# Editing a minibinder against a Trm112 family protein

The target was a Trm112 family protein from Micrococcales, possibly a single domain of it.

Target sequence: MSDDTTPGTPGPVTLDPWVREALRCPVTGATLVDGTAPDGSPELRSTDPEHPLAYPVRDGIPVLLEADARVLVQAP

Starting minibinder, 79 residues: SRMNVWNLRLMQRGVRGSPRLIRNLIRTIRRTIRYFRRRSGAAAYDELLEEADEIAEMPAEVQEEEIEELLDELDEVVA

Here is the predicted structure of the unmutated complex.
Amino acid sequence: MSDDTTPGTPGPVTLDPWVREALRCPVTGATLVDGTAPDGSPELRSTDPEHPLAYPVRDGIPVLLEADARVLVQAP
Amino acid sequence: SRMNVWNLRLMQRGVRGSPRLIRNLIRTIRRTIRYFRRRSGAAAYDELLEEADEIAEMPAEVQEEEIEELLDELDEVVA
Repeated sequence: MSDDTTPGTPGPVTLDPWVREALRCPVTGATLVDGTAPDGSPELRSTDPEHPLAYPVRDGIPVLLEADARVLVQAP
Repeated sequence: SRMNVWNLRLMQRGVRGSPRLIRNLIRTIRRTIRYFRRRSGAAAYDELLEEADEIAEMPAEVQEEEIEELLDELDEVVA
């Protein structure tokens, strides 16, 4: 039995989930979760309710810089 | 900050074997170095940026090792 080799799968290349789970917010050290920015692009969101920041993911690579972060207003 | 370099090291491990992700990581490292330069003004960051540009032109196999060394150097400058 071979692995699935479906041709023509031009999906975006992204980091493995274990890497994303290990990344930490550079401001607080909090864990990050996957999200979607208002423009539909992927982002990583800090789980620290005191610092609700979202970091862009550009071309499959998170940009974990405070200067690039968006302040989240989508509290639960 | 040191957390920024720690995150880059994790990402460097995650891009192994993927030339596209490696290229994109180099771009992000450059952005990170420019961010630190703006905050500190240290001239050492200019040399790191030149190294990143040189690494971007290398074959992917070489890039993985060179990125590791670049991050070690960045870590020392940030410290």

The site on the target combined a helical stretch around Val19 and Ala22 with loops carrying Leu23 to Pro26 and Ile61 to Leu65. Charged residues, including Asp16, Arg58, Asp59 and Asp68, accompanied this largely nonpolar surface. The binder faced it with helices 1 and 2.

Nothing was measured at the bench: both the structures and the effects of edits were computed. Each mutant was made from, and compared with, the best design so far, called the parent.

## 1. N7I and Y35I

Scored N7I with Y35I. Predicted verdict: a large loss. In the parent, Asn7 on helix 1 lay against target Leu23 and Leu64 and hydrogen-bonded to the Arg24 backbone, while Tyr35 on helix 2 rested on target Leu65 and Ala67. Isoleucine's side chain cannot make that bond, but the mutant could not be placed reliably, leaving the cause unresolved.

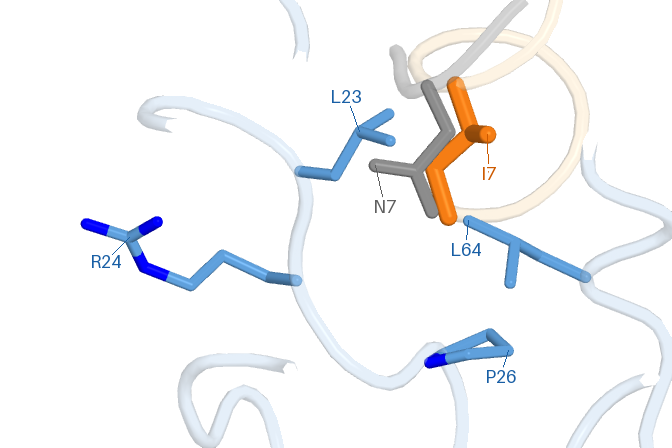
N7I near target Leu23, Arg24 and Leu64, with the old side chain gray, the new one orange and target residues blue. Only one of the repeated predictions is pictured each time, with dashes for its possible hydrogen bonds; the description keeps to bonds found in a majority of the models.

## 2. N7F and R27V

N7F with R27V was a predicted loss for binding. Phe7 touched target Leu23, Arg24, Pro26 and Leu64 but lacked the backbone hydrogen bond. On helix 2, Val27 gave up the salt bridge to target Asp59. Nonpolar bulk apparently did not repay the two polar links, though their separate costs were unknown.

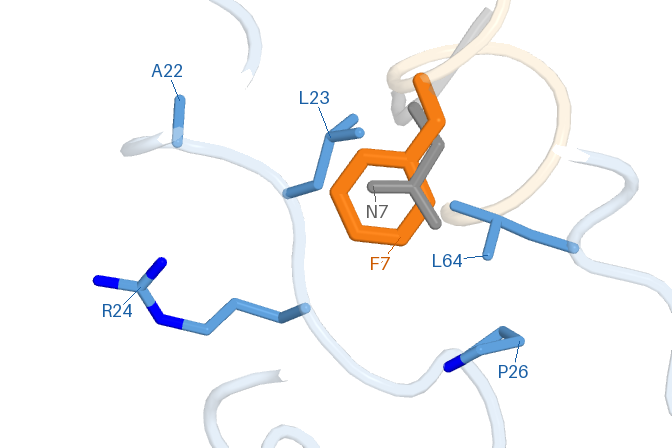
N7F beside target Leu23, Arg24, Pro26 and Leu64.

## 3. L21Q

Under L21Q, the modelled interface became weaker. Leu21 on helix 2 had nestled against target Val13, Gly60 and Ile61. Glutamine kept Ile61 and hydrogen-bonded to target Thr14, but binder Leu25 and Thr28 came off Ile61. The new polar contacts seemed worth less than the nonpolar packing they displaced.

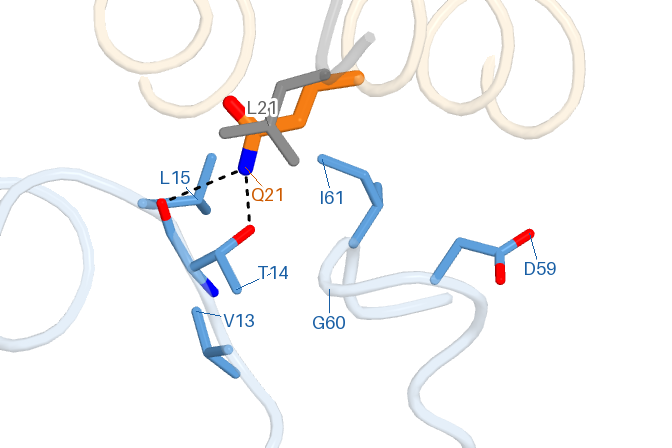
L21Q among target Val13, Thr14, Gly60 and Ile61.

## 4. L10I, M11L and G14R

Relative to the parent, L10I, M11L and G14R made a better predicted binder. On helix 1, Ile10 added target Val19 to its Ala22 and Leu23 contacts, and Leu11 traded target Leu15 for Leu23 while keeping Pro62. Where glycine had hardly reached the target, Arg14 stretched across Val13, Trp18 and Val19 and formed a salt bridge with Asp16. Arginine's long, charged side chain plausibly suited that mixed patch, but no edit was isolated. All three were carried forward.

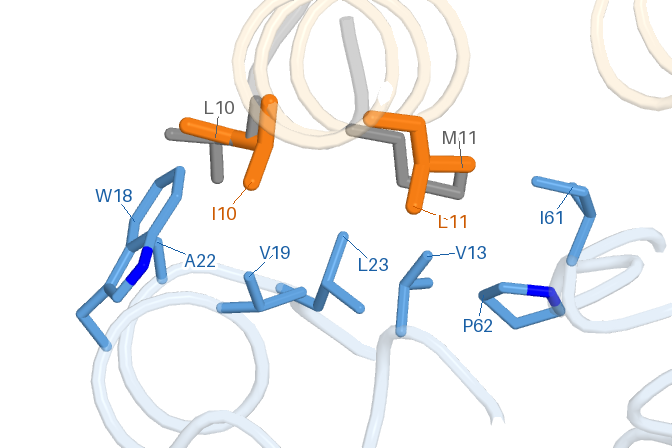
M11L and L10I with target Val19, Ala22, Leu23 and Pro62.

## 5. R14E and R31W

Scored R14E with R31W. Predicted verdict: a loss. Glu14 put a negative charge near target Asp16 and retained only the Val19 packing. On helix 2, Trp31 leaned on target Arg58 and Val63, replacing a Leu65 contact and a salt bridge to Asp68. Either broken charge pair could have contributed.

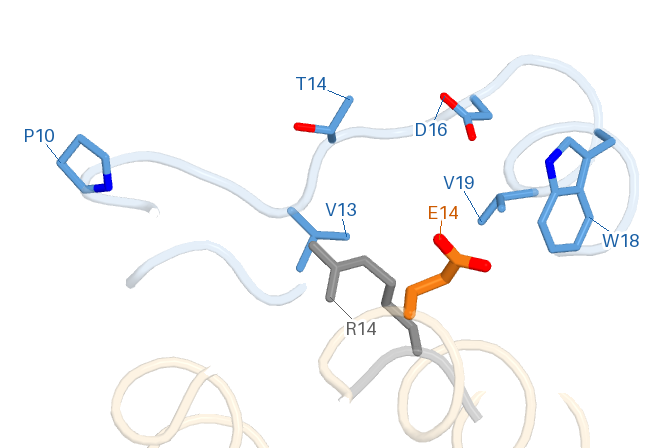
R14E near target Val13, Asp16, Trp18 and Val19.

## 6. I10R, R14N and S18N

Together, I10R, R14N and S18N were a computed loss for binding. Arg10 kept only target Ala22, suggesting a poor match to the nonpolar patch. Asn14 hydrogen-bonded to the target backbone at Thr14 and Asp16 but offered no salt bridge. Binder loop position 18 made no lasting contact either way.

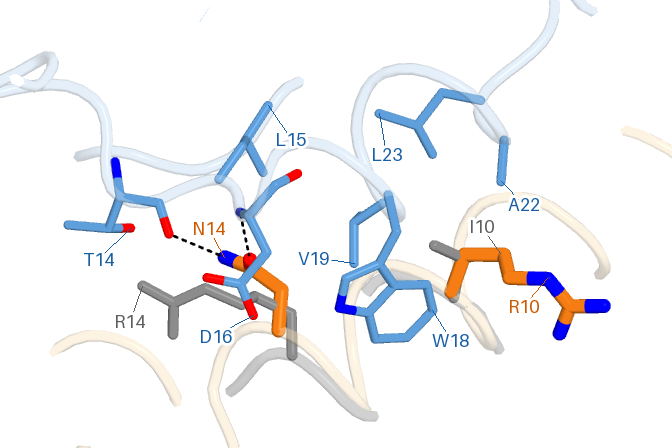
R14N and I10R with target Thr14, Asp16, Val19 and Ala22.

## 7. W6F

Under W6F, the predicted interface became neither stronger nor weaker. Trp6 on helix 1 had hydrogen-bonded to the backbone of target Ala22, whereas phenylalanine only grazed Ala22 and Arg24. That bond appeared dispensable. The parent kept Trp6.

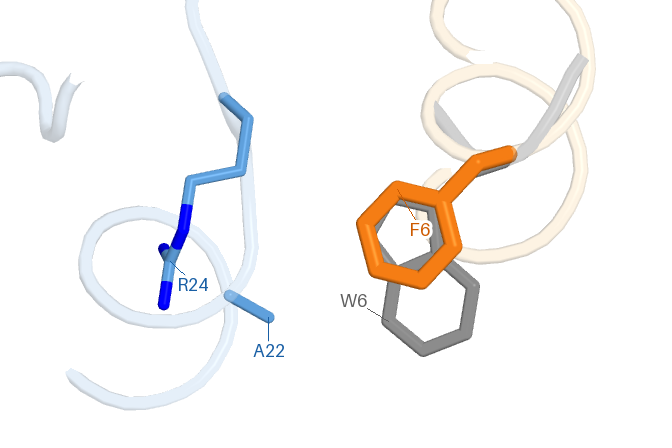
W6F beside target Ala22 and Arg24.

## 8. M3H and V77A

Compared with the parent, M3H with V77A gave a better binder in the prediction. His3 on helix 1 kept target Arg24 and exchanged Pro26 for Gly29, while binder Ser1 gained a hydrogen bond to the Pro26 backbone. Position 77, on binder helix 4, had no stable target contact before or after. The contact changes lay near His3, but an indirect effect of Ala77 remained possible. Both edits entered the parent.

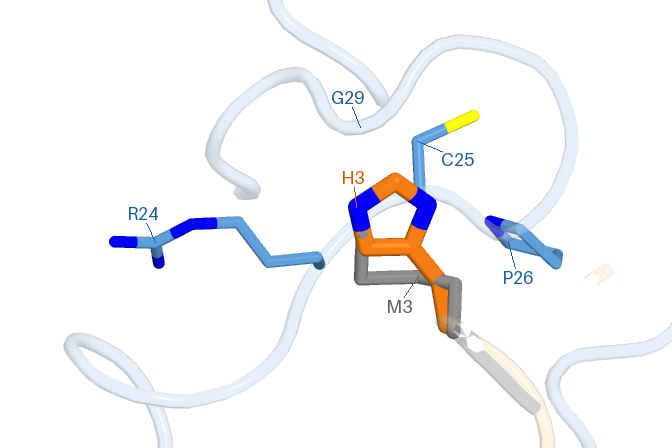
M3H near target Arg24, Pro26 and Gly29.

## 9. I10F and Y35I

Scored I10F with Y35I. Computed verdict: a large loss. Phe10 left target Val19 and Leu23 for Trp18, keeping Ala22, perhaps because the ring fitted isoleucine's space poorly. Ile35 still met target Leu65 and Ala67 but lost the hydrogen bond that tyrosine made to Glu66 in this parent.

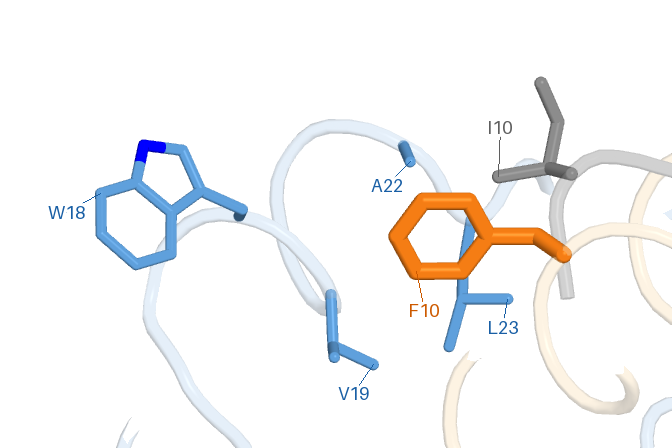
I10F with target Trp18, Val19, Ala22 and Leu23.

## 10. W6R

W6R was predicted to be binding-neutral. Arginine preserved the hydrogen bond to the target's Ala22 backbone, and its charge sat near target Arg24 without evident net cost. Position 6 again looked tolerant, and Trp6 stayed.

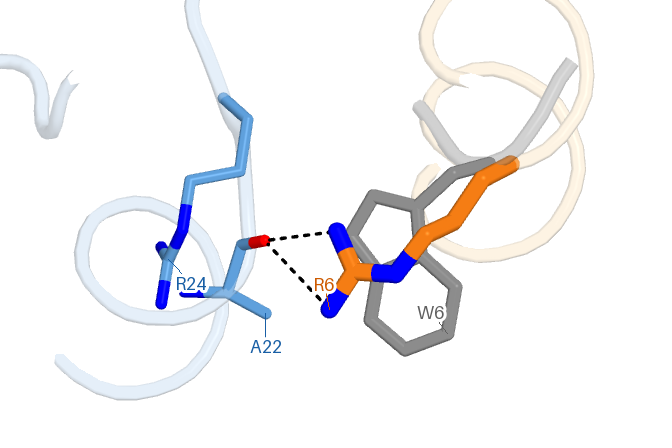
W6R beside target Ala22 and Arg24.

## 11. L21Q and L25M

Under L21Q and L25M, the modelled interface became much weaker. Gln21 left target Val13 for Ile61 and the Asp59 backbone, and Met25 pressed on Ile61, which leucine had only brushed. Binder Asn24 meanwhile lost its hold on Asp59, and Arg14 came off Val13. The new contacts seemed to come at the expense of established ones.

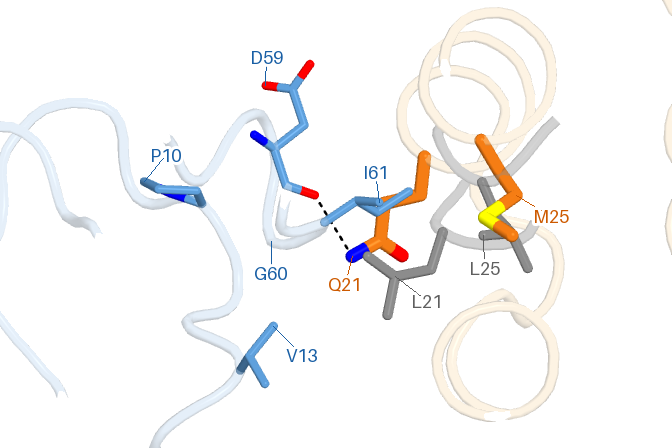
L21Q and L25M near target Val13, Asp59 and Ile61.

## 12. R14M, R20M and L25P

Relative to the parent, R14M, R20M and L25P made a far poorer predicted binder. Arg14 had paired with target Asp16, Arg20 had touched target Pro10, and Leu25 had skimmed Ile61. No dependable pose emerged. Removing the charge pair and putting proline within helix 2 were both plausible causes.

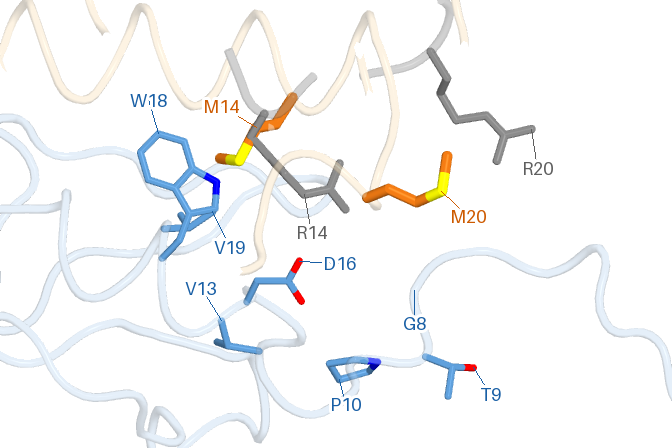
R14M and R20M with target Pro10, Val13 and Asp16.

## 13. L21V

Scored L21V. Predicted verdict: a large loss. Valine kept target Val13 and added Ile61, so its own contacts did not explain the drop. However, binder Arg14 lost both Val13 and the Asp16 salt bridge. The shorter, beta-branched side chain may have changed how the two helices sat on the target.

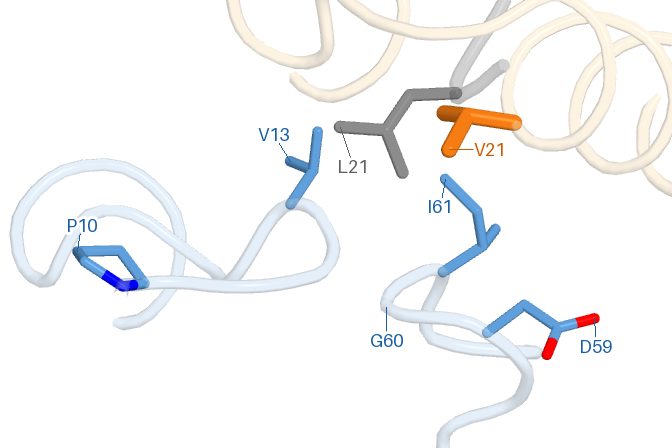
L21V among target Pro10, Val13 and Ile61.

## 14. I10M, N24L and R31D

The combination of I10M, N24L and R31D was a large computed loss for binding. Met10 swapped target Val19 for Trp18, and Leu24 touched target Asp59 and Ile61 without asparagine's backbone hydrogen bond. Asp31 forfeited the salt bridge to target Asp68 and scarcely reached Leu65. The cost could not be divided among them.

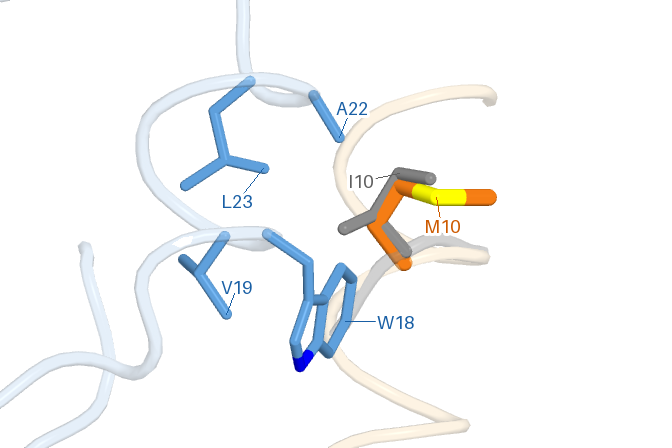
I10M with target Trp18, Val19, Ala22 and Leu23.

## 15. N7R, L21Y and L25R

Under N7R, L21Y and L25R, the interface was predicted to weaken sharply. The parent's residues had sat by target Leu23 and Leu64, Val13, and Ile61, respectively. Three larger side chains, two of them charged, may have crowded these nonpolar spots, but the pose was too uncertain to tell.

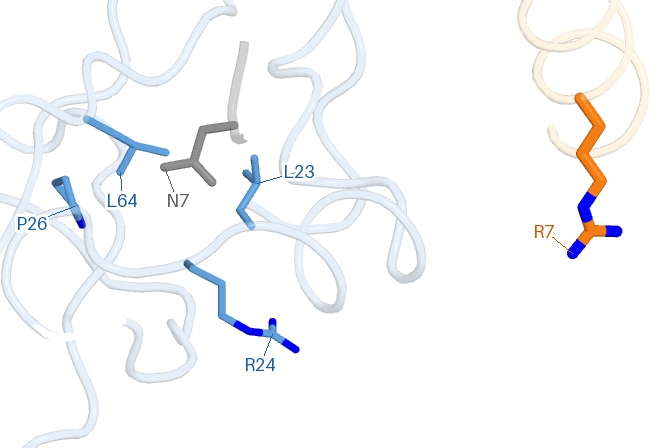
N7R laid onto the parent's pose, near target Leu23, Arg24 and Leu64.

## 16. N4E

Against the parent, N4E made a better predicted binder. Asn4 on helix 1 had only grazed target Pro26, Leu64 and Leu65, whereas glutamate settled against Pro26 and Leu65. Binder Arg31 lost its own Leu65 contact. No salt bridge appeared, so the benefit may have come from glutamate's longer reach. Glu4 was carried forward.

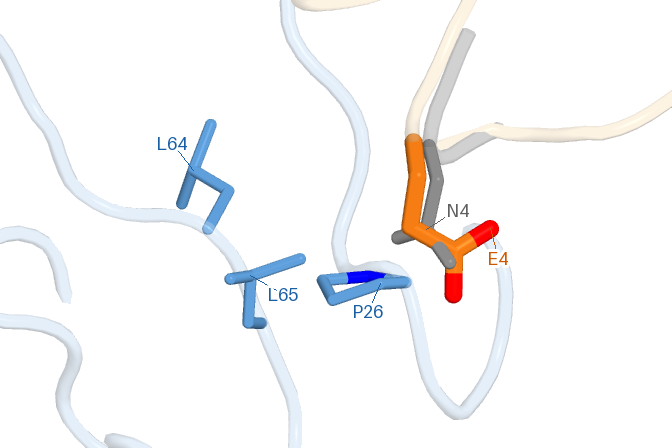
N4E beside target Pro26, Leu64 and Leu65.

## 17. I10A and N24D

Scored I10A with N24D. Computed verdict: a large loss. Ala10 hardly reached target Val19, Ala22 and Leu23, which isoleucine had covered. Asp24 lost the hydrogen bond to the target's Asp59 backbone and brought like charges together. Lost packing and repulsion could both have mattered.

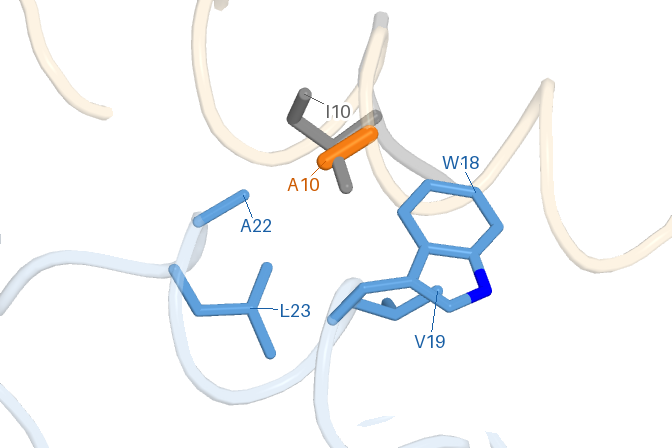
I10A with target Val19, Ala22 and Leu23.

## 18. E4F, L11Y and L25A

Together, E4F, L11Y and L25A were a large predicted loss for binding. Glu4 had rested on target Pro26 and Leu65, Leu11 on target Leu23 and Pro62, and Leu25 lightly on Ile61. Tyrosine may have been too bulky at position 11, but there was no trustworthy pose to show it.

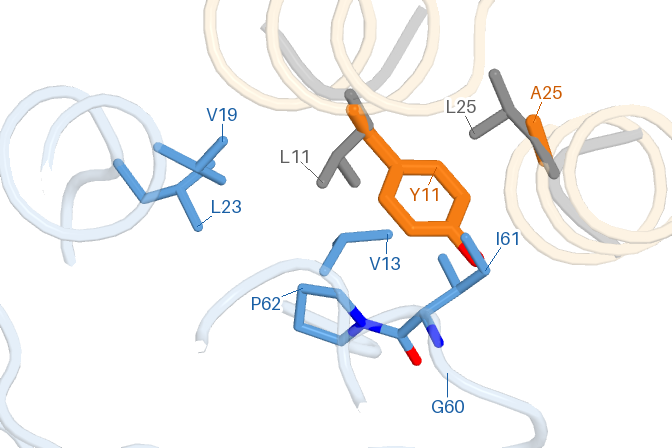
L11Y and L25A laid onto the parent's pose, near target Leu23, Ile61 and Pro62.

## The final design and what the target wants

The best design carried M3H, N4E, L10I, M11L, G14R and V77A. It was predicted to bind far better than the start, with a confidently modelled interface.

Final sequence: SRHEVWNLRILQRRVRGSPRLIRNLIRTIRRTIRYFRRRSGAAAYDELLEEADEIAEMPAEVQEEEIEELLDELDEAVA

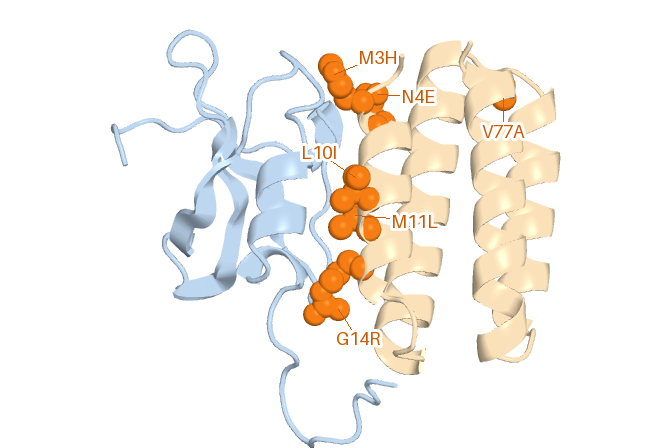
The final complex, with the target pale blue, the binder pale orange and side chains that differ from the start as orange spheres.

On binder helix 1, the predictions favored medium-sized aliphatic side chains at positions 10 and 11, covering target Val19, Ala22, Leu23 and Pro62. Around them, they favored Asn7 bonding to the target's Arg24 backbone, Arg14 pairing with target Asp16, and Glu4 reaching target Pro26 and Leu65. Position 6 accepted tryptophan, phenylalanine or arginine.

On helix 2, they favored Leu21 against target Val13, a hydrogen-bond donor at 24 for the target's Asp59 backbone, arginines at 27 and 31 opposite target Asp59 and Asp68, and Tyr35 over target Leu65 and Ala67.

The predictions argued against glutamine or valine at 21, acids facing the target's aspartates, very small, aromatic or charged residues at 10, replacing Asn7, and proline within helix 2. Only positions 4, 6 and 21 were edited alone, so the other preferences were inferred from combined edits and their contacts.